# Side-chain swaps in a minibinder for a DUF1415 protein

The site on this DUF1415 domain-containing protein from Gammaproteobacteria posed a problem of mixed chemistry. Aromatic and aliphatic side chains lay among aspartates and glutamates, so a partner had to cover nonpolar surface without stranding charges away from water. All structures and outcomes here were computed, not measured.

Target sequence: MEKTCPINQTRQWLEEVVIGLNLCPFARKPFTAGQVRFAVSDSRNVETLLGDLHEELDHMDRVSAEEVDTTLLIITDQLDDFLDYNDVLDLADGLLEQQGWEGTYQIASFHPAYQFADTTADDPENYTNRAPYPILHILREASLDKGLASYPNPEQIPERNIATLNGLNEAQWQALFGGLPGAHR

Starting binder, 64 residues: MEYYYVEVTVRDEDGRAIALYLRPNVPADEAEETAEEIVDRLLEEYGSDVTVTYRIRRFYFGIV

In silico complex, binder last:
């Protein structure tokens, strides 16, 4: 089944880019403990995608953080346009509010064409949030609070990430990002 | 110590998003002012044919 290919691509990105470059210092522990869930939405419309998101939130609400600390919901068949993807984030937050999950979960964003304000598309700083697919990343607020409580100077993480990305040579860059965006089988 | 994520969206007359401005790591006591400054700048840049809205989210480091 082709669905395992997006999961493997995303797992490799998480291991080699996010963890390997230390872009998120909180990712290694849950990853090595087997607490990261990778789920695929092959939906082709927003209503069905929000249904898939709701199911993943229900799942996380039924299990402990030791079983599933966080979920990456991988979107394989829609939302190639970053602005369209970003509109869905508003709806995802609305789902959290409607279900009473504000303060319990939050949605972080990843997209192959992610772009921060006042950058050009090719600026290295955009790559902190570029994944092989559009992703709705479900985070537990309690897990974030715990990680932040023991981490000095978390406000410096974005600046450190930019410096890390700017320090990559061409060979490193090609090895880590050469297949983006949309590299699937 | 609280930091926010400021998201500003420009939409055309049909409601389609045509630009997105993302500012992570904004101090909580500056978030509304930062958002309003970006909105004002974008209204001047894009003119009266657009709608500019913003969202302020508490966000600790799910950027990656």
């Amino acid at each position: 089944m082709e669905k395992t290919c997006p999961i493997n691509q995303t797992r490799q990105w998480l291991e080699e880019v996010v963890i390997g470059l230390n872009l998120c210092p909180f990712a290694r522990k849950p990853f090595t403990a087997g607490q990261v869930r990778f789920a695929v939405s092959d939906s082709r419309n927003v209503e069905t995608l929000l249904g898939d998101l709701h199911e993943e939130l229900d799942h996380m609400d039924r299990v402990s953080a030791e079983e599933v600390d966080t979920t990456l919901l991988i979107i394989t068949d829609q939302l190639d346009d970053f602005l369209d993807y970003n509109d869905v984030l508003d709806l995802a937050d609305g789902l959290l509010e409607q279900q009473g999950w504000e303060g319990t979960y939050q949605i972080a964003s990843f997209h192959p064409a992610y772009q921060f304000a006042d950058t050009t598309a090719d600026d290295p700083e955009n790559y902190t949030n570029r994944a092989p697919y559009p992703i709705l990343h479900i985070l537990r607020e309690a897990s974030l609070d715990k990680g932040l409580a023991s981490y000095p100077n978390p406000e410096q993480i974005p600046e450190r990430n930019i410096a890390t990305l700017n320090g990559l040579n061409e060979a490193q860059w090609q090895a880590l990002f050469g297949g983006l965006p949309g590299a699937h089988r | 110590m609280e930091y926010y994520y400021v998201e500003v969206t420009v939409r055309d007359e049909d409601g389609r998003a045509i630009a997105l401005y993302l500012r992570p790591n904004v101090p909580a006591d500056e978030a509304e002012e930062t958002a309003e400054e970006i909105v004002d700048r974008l209204l001047e840049e894009y003119g009266s044919d657009v709608t500019v809205t913003y969202r302020i989210r508490r966000f600790y480091f799910g950027i990656v």

Each trial altered the working design, the best binder up to that point. Swapped residues always belonged to the binder.

## The aromatic patch and polar flanks

In trial 1, Leu22 to Ile was predicted to be a large improvement and was carried forward. Both side chains, on the binder's second strand, packed against target Phe82, Tyr114 and Phe116, but isoleucine added a backbone-to-backbone hydrogen bond with target Ala117. Its branched shape may have seated the strand better. Binder Glu7 also ceased to crowd the like-charged target Asp90.

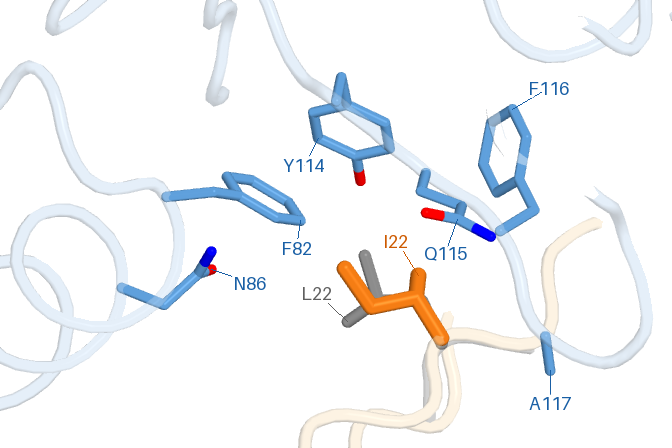
Leu22 to Ile beside target Phe82, Tyr114, Phe116 and Ala117, with the old side chain gray, the new one orange and target residues blue. Only one of the repeated predictions is pictured each time, with dashes for its possible hydrogen bonds; some don't hold up in repeat predictions, and the text doesn't count them.

For trial 2, Asn25 to Pro with Arg58 to Lys, the predicted verdict was strongly unfavorable. Loop position 25 still touched target Pro158. On the third strand, lysine kept arginine's salt bridge to target Glu141 but lost Asp145 and Gln106, perhaps because its compact amine spans fewer partners.

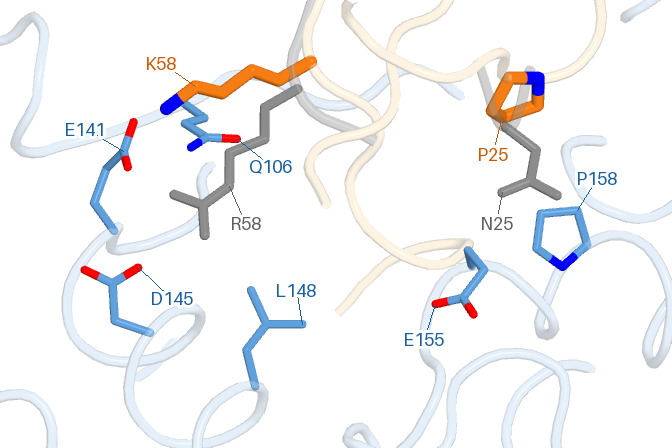
Arg58 to Lys and Asn25 to Pro, with target Gln106, Glu141, Asp145 and Pro158.

With Glu7 to Asn and Tyr21 to Ala, the trial 3 binder was expected to bind better, and it became the working design. Glu7, on the first strand, had no steady partner, whereas asparagine hydrogen-bonded to target Asn86, as binder Thr9 now did too. A neutral amide plausibly suited these acidic surroundings, although the swaps were not separated. Alanine gave up most of tyrosine's contact with target Ala117.

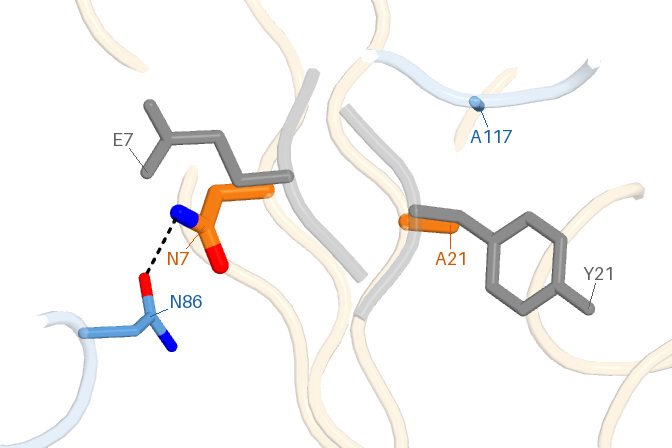
Tyr21 to Ala and Glu7 to Asn, with target Ala117 and Asn86.

## The acidic residues and neighboring surfaces

Trial 4, Arg55 to Tyr with Phe61 to Met, was a predicted regression. Third-strand Arg55 had formed salt bridges with target Asp90 and Asp93; uncharged tyrosine merely rested against Asp90. In the terminal loop, methionine kept target Pro154 and Ile157 but traded Leu148 and Glu155 for Pro158.

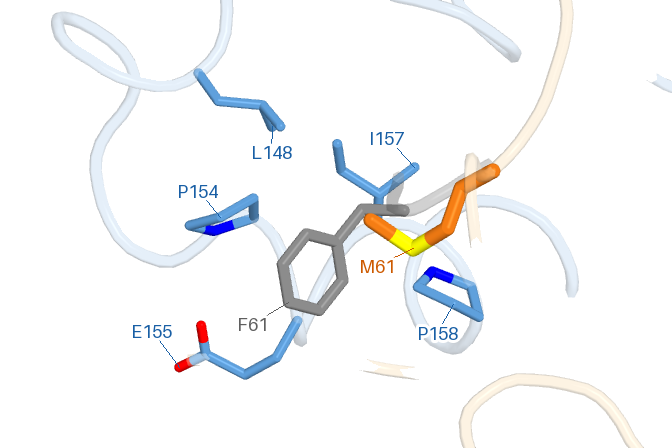
Phe61 to Met among target Leu148, Pro154, Ile157 and Pro158.

The computed verdict on trial 5, Ala21 to Phe with Arg58 to Lys, was unfavorable. Phenylalanine restored packing on target Ala117, but lysine lost the salt bridge to target Asp145 and only grazed its neighbors, again suggesting that arginine's reach mattered.

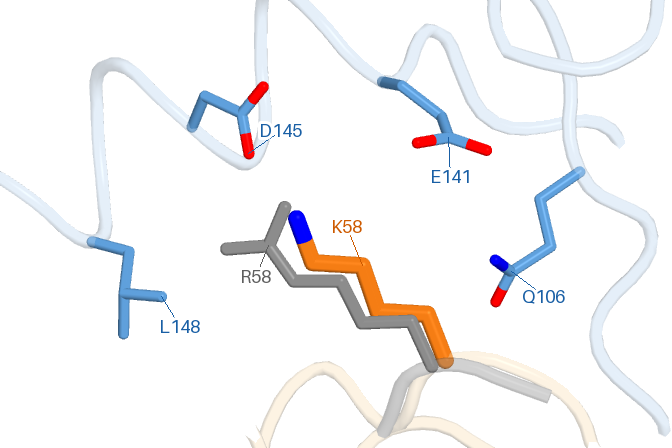
Arg58 to Lys near target Gln106, Glu141 and Asp145.

In trial 6, the binder bearing Ile22 to Tyr and Arg55 to Lys was predicted to bind far worse. It could not be placed reliably, so its contacts were unknown. Tyrosine may have been too bulky for the target's aromatic patch, but lysine could also have contributed.

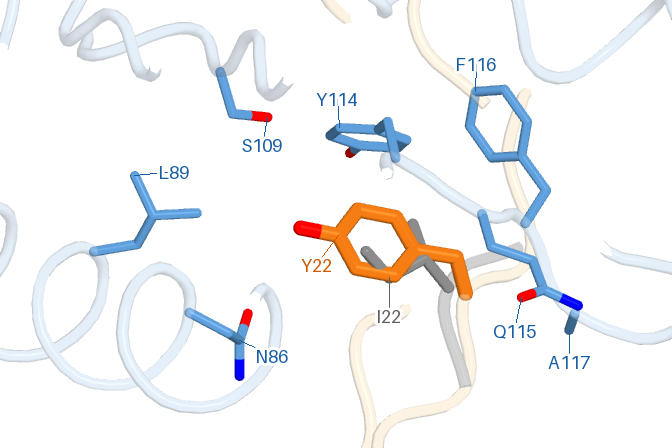
Ile22 to Tyr, with the variant laid onto the earlier pose, near target Tyr114, Phe116 and Ala117.

Trial 7, Arg55 to Leu with Arg57 to Ile, was a modelled step backward. These arginines had paired with target Asp90 and Asp93. Leucine only touched Asp90 and isoleucine found no lasting partner, which probably left the carboxylates poorly compensated.

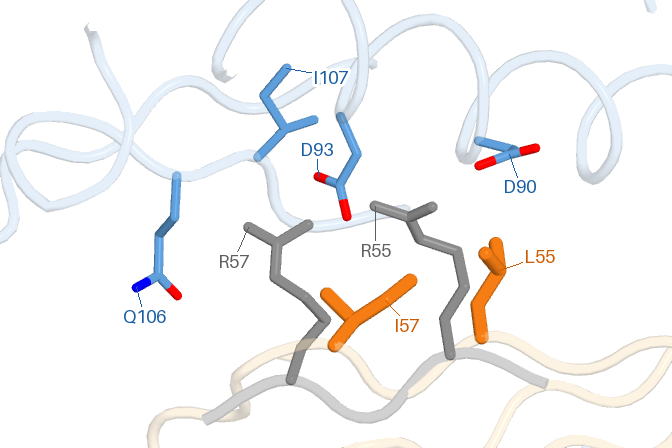
Arg55 to Leu and Arg57 to Ile opposite target Asp90 and Asp93.

For trial 8, Asn7 to Ser with Phe61 to Lys, the prediction was unfavorable. The shorter serine lost the hydrogen bond to target Asn86. Lysine, a charged residue replacing a ring on largely nonpolar surface, made no stable contact, and the binder shifted.

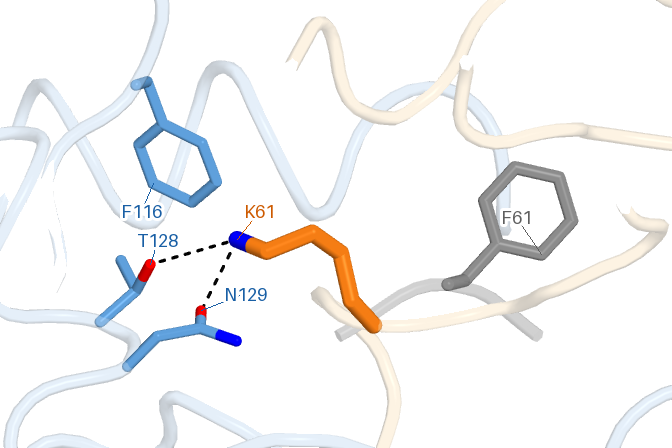
Phe61 to Lys, with the old binder laid onto the new pose, near target Phe116, Thr128 and Asn129.

## The second strand and the Glu141 helix

With Ile22 to Ala and Tyr60 to Asn, the trial 9 binder was expected to hold less well. Alanine preserved the backbone bond to target Ala117 but lost the aromatic packing. Tyr60, in the terminal loop, had lain against target Gln106, Leu144 and Leu148 and hydrogen-bonded to Glu141; asparagine packed only on Leu139. Both smaller residues apparently left surface uncovered.

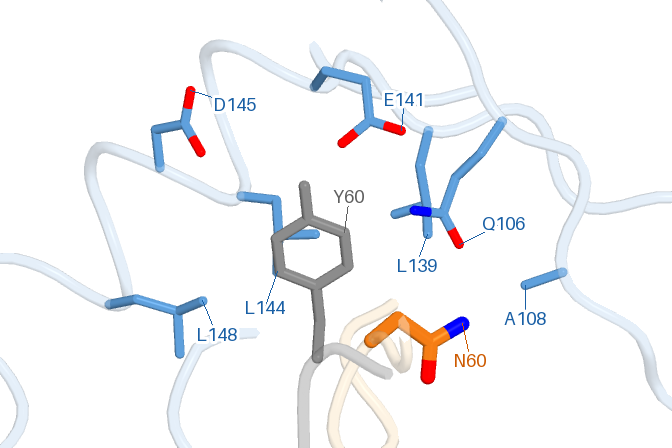
Tyr60 to Asn among target Gln106, Leu139, Glu141, Leu144 and Leu148.

Trial 10, Leu20 to Phe with Tyr60 to Phe, was a computed setback. On the second strand, Phe20 kept target Phe82 and Leu83 but lost Asn86. Phe60 retained target Leu144 and Leu148 but, lacking a hydroxyl, could not hydrogen-bond to Glu141. The pose also moved, complicating attribution.

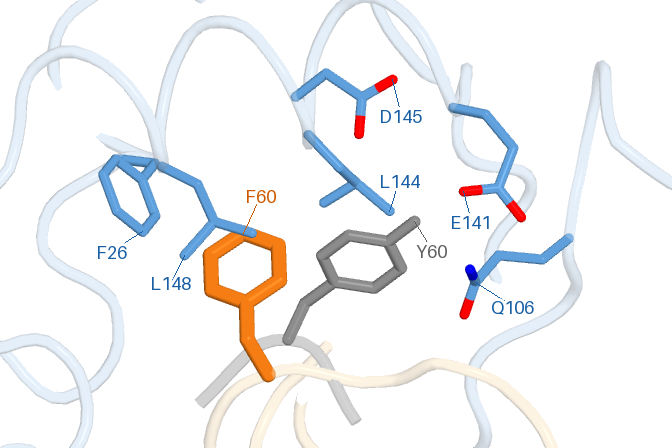
Tyr60 to Phe beside target Glu141, Leu144 and Leu148.

The predicted verdict on trial 11, Leu20 to Pro with Ile22 to Leu, was strongly unfavorable. Position 20 lost target Asn86, while position 22 kept only target Tyr114 and lost its backbone bond as the binder shifted. Proline lacks an amide hydrogen and may have distorted the strand, compounding the reversal of trial 1.

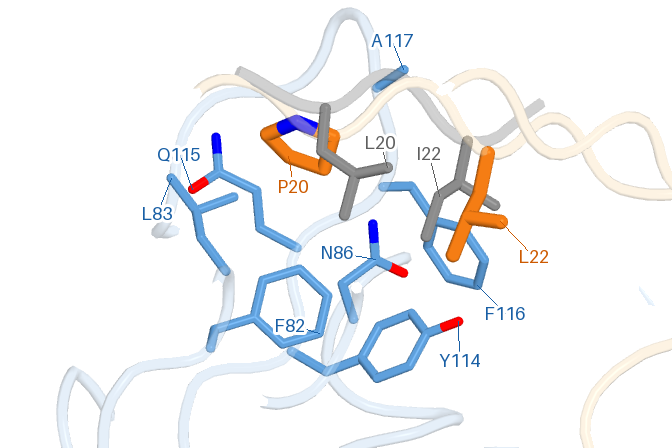
Ile22 to Leu and Leu20 to Pro, with target Phe82, Leu83, Asn86, Tyr114 and Ala117.

## The terminal loop and adjoining strands

In trial 12, the binder bearing Phe59 to Ser and Phe61 to Pro was predicted to bind better and became the working design. Serine gave up packing on target Pro158, while proline retained target Leu148, Pro154 and Ile157. Binder Arg57 left target Asp93 to hydrogen-bond with Gln106 and the Ile107 backbone. Proline may have stiffened the loop usefully, but neither swap was tested alone.

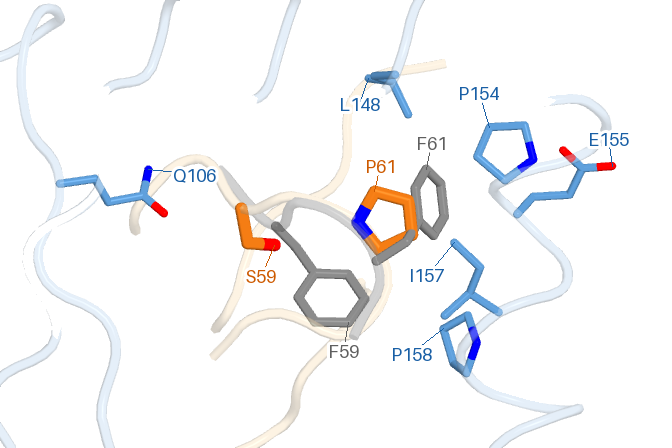
Phe61 to Pro and Phe59 to Ser, with target Gln106, Leu148, Pro154, Ile157 and Pro158.

Trial 13, Ala21 to Ser with Arg57 to Trp, was a predicted regression. Position 21 remained at the fringe of target Ala117. Tryptophan packed on and hydrogen-bonded to target Asp93 but abandoned Gln106 and Ile107, suggesting that a rigid, neutral ring could not replace flexible arginine.

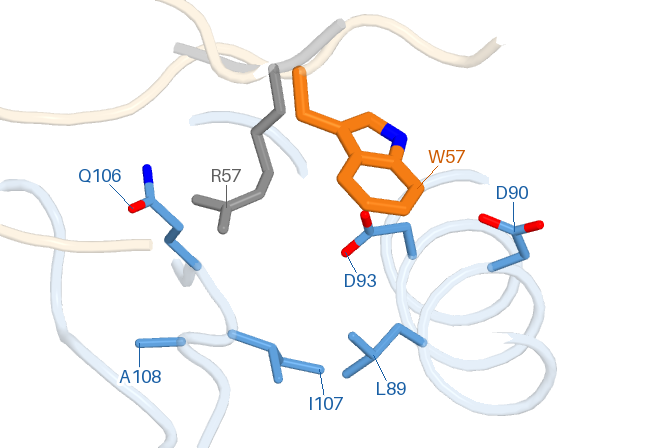
Arg57 to Trp near target Asp93, Gln106 and Ile107.

For trial 14, Tyr60 to Asn with Ile63 to Tyr, the computed verdict was unfavorable. Tyr63 added target Phe26 and Leu139 to the Cys24 and Leu144 contacts of isoleucine. Asn60, however, kept only target Leu148 and lost the hydrogen bonds to Glu141 and Asp145, which probably outweighed that gain.

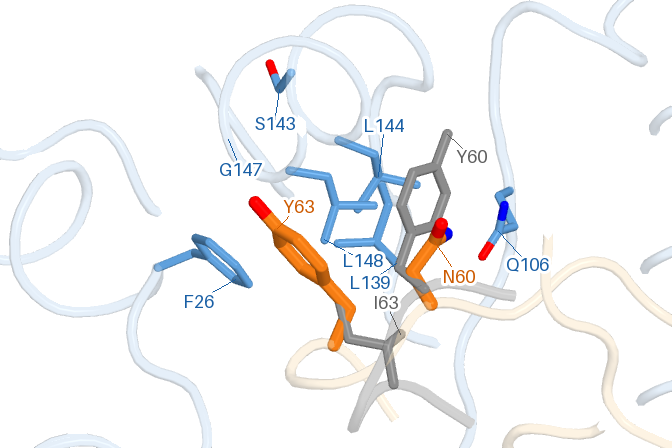
Ile63 to Tyr and Tyr60 to Asn, with target Phe26, Leu139, Leu144 and Leu148.

With Gly62 to Ala, the trial 15 binder was expected to bind about as well as the working design, which was retained. The new methyl group touched target Cys24, while binder Ile63 moved from Cys24 to Leu139, apparently an even exchange.

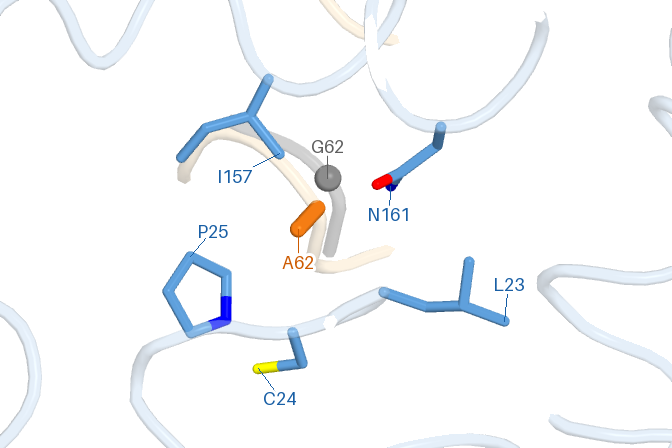
Gly62 to Ala near target Leu23, Cys24 and Ile157.

Trial 16, Ala19 to Leu with Val64 to Leu, was a modelled decline. Position 19 hardly met target Leu83 in either form. The terminal valine had packed on target Tyr114, Phe116 and Asn129 and made a backbone hydrogen bond to Ser109. Leucine lost these interactions, perhaps because it was too long to seat there.

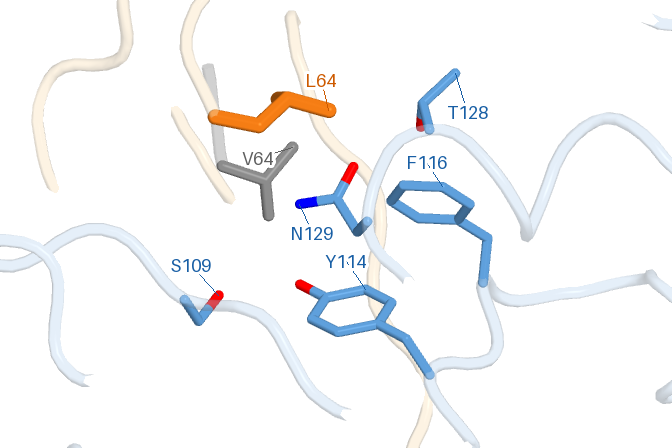
Val64 to Leu beside target Ser109, Tyr114, Phe116 and Asn129.

The predicted verdict on trial 17, Leu20 to Val with Ser59 to Met, was favorable, and both swaps were kept. Valine preserved packing on target Phe82, Leu83 and Asn86, and methionine, like serine, only brushed target Gln106. Valine's preference for strands may have helped, but the contacts did not clearly explain the gain.

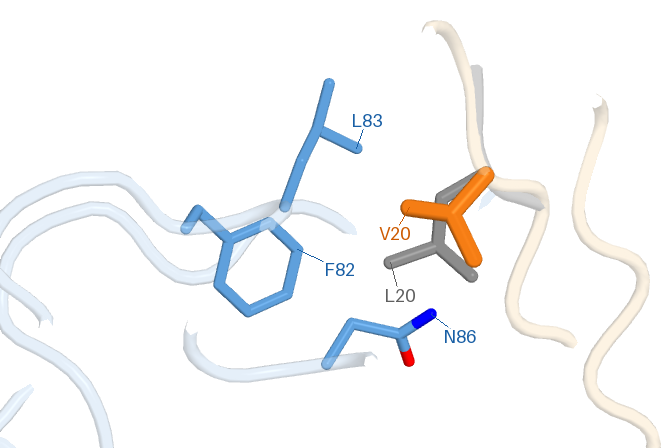
Leu20 to Val against target Phe82, Leu83 and Asn86.

## The whole interface

The trial 17 binder was the best overall, with a confidently modelled interface and far better predicted binding than the start. It carried the new residues Asn7, Val20, Ala21, Ile22, Met59 and Pro61.

Final binder: MEYYYVNVTVRDEDGRAIAVAIRPNVPADEAEETAEEIVDRLLEEYGSDVTVTYRIRRMYPGIV

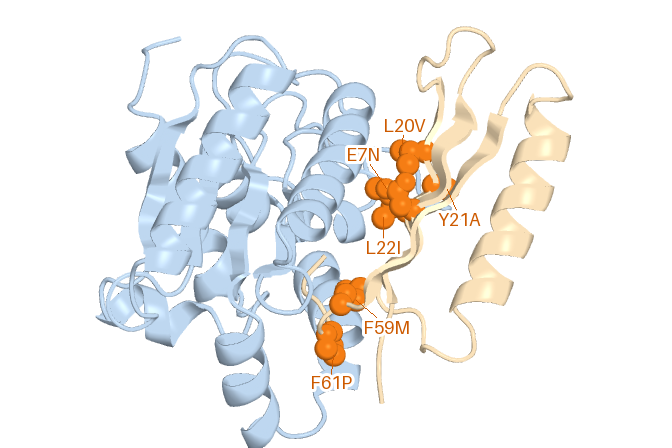
The final complex, with the target pale blue, the binder pale orange and side chains differing from the start as orange spheres.

The predictions favored branched aliphatic residues on the target's nonpolar patch: binder Ile22 against Phe82, Tyr114 and Phe116, with Val20 and Val64 nearby. Only Ile22 was an isolated gain; the other preferences were inferred from paired swaps. Binder position 7 suited a neutral amide facing target Asn86, and positions 55, 57 and 58 suited arginines facing target Asp90, Asp93 and Glu141. Binder Tyr60 supplied both a ring for target Leu144 and Leu148 and a hydroxyl for Glu141 and Asp145, while Pro61 offered compact cover for target Pro154.

Designs fared worse in prediction when they replaced those arginines, even with lysine, or removed the ring or hydroxyl of Tyr60. The predictions also argued against tyrosine or alanine at binder position 22, proline or phenylalanine at 20, lysine at 61 and leucine at 64.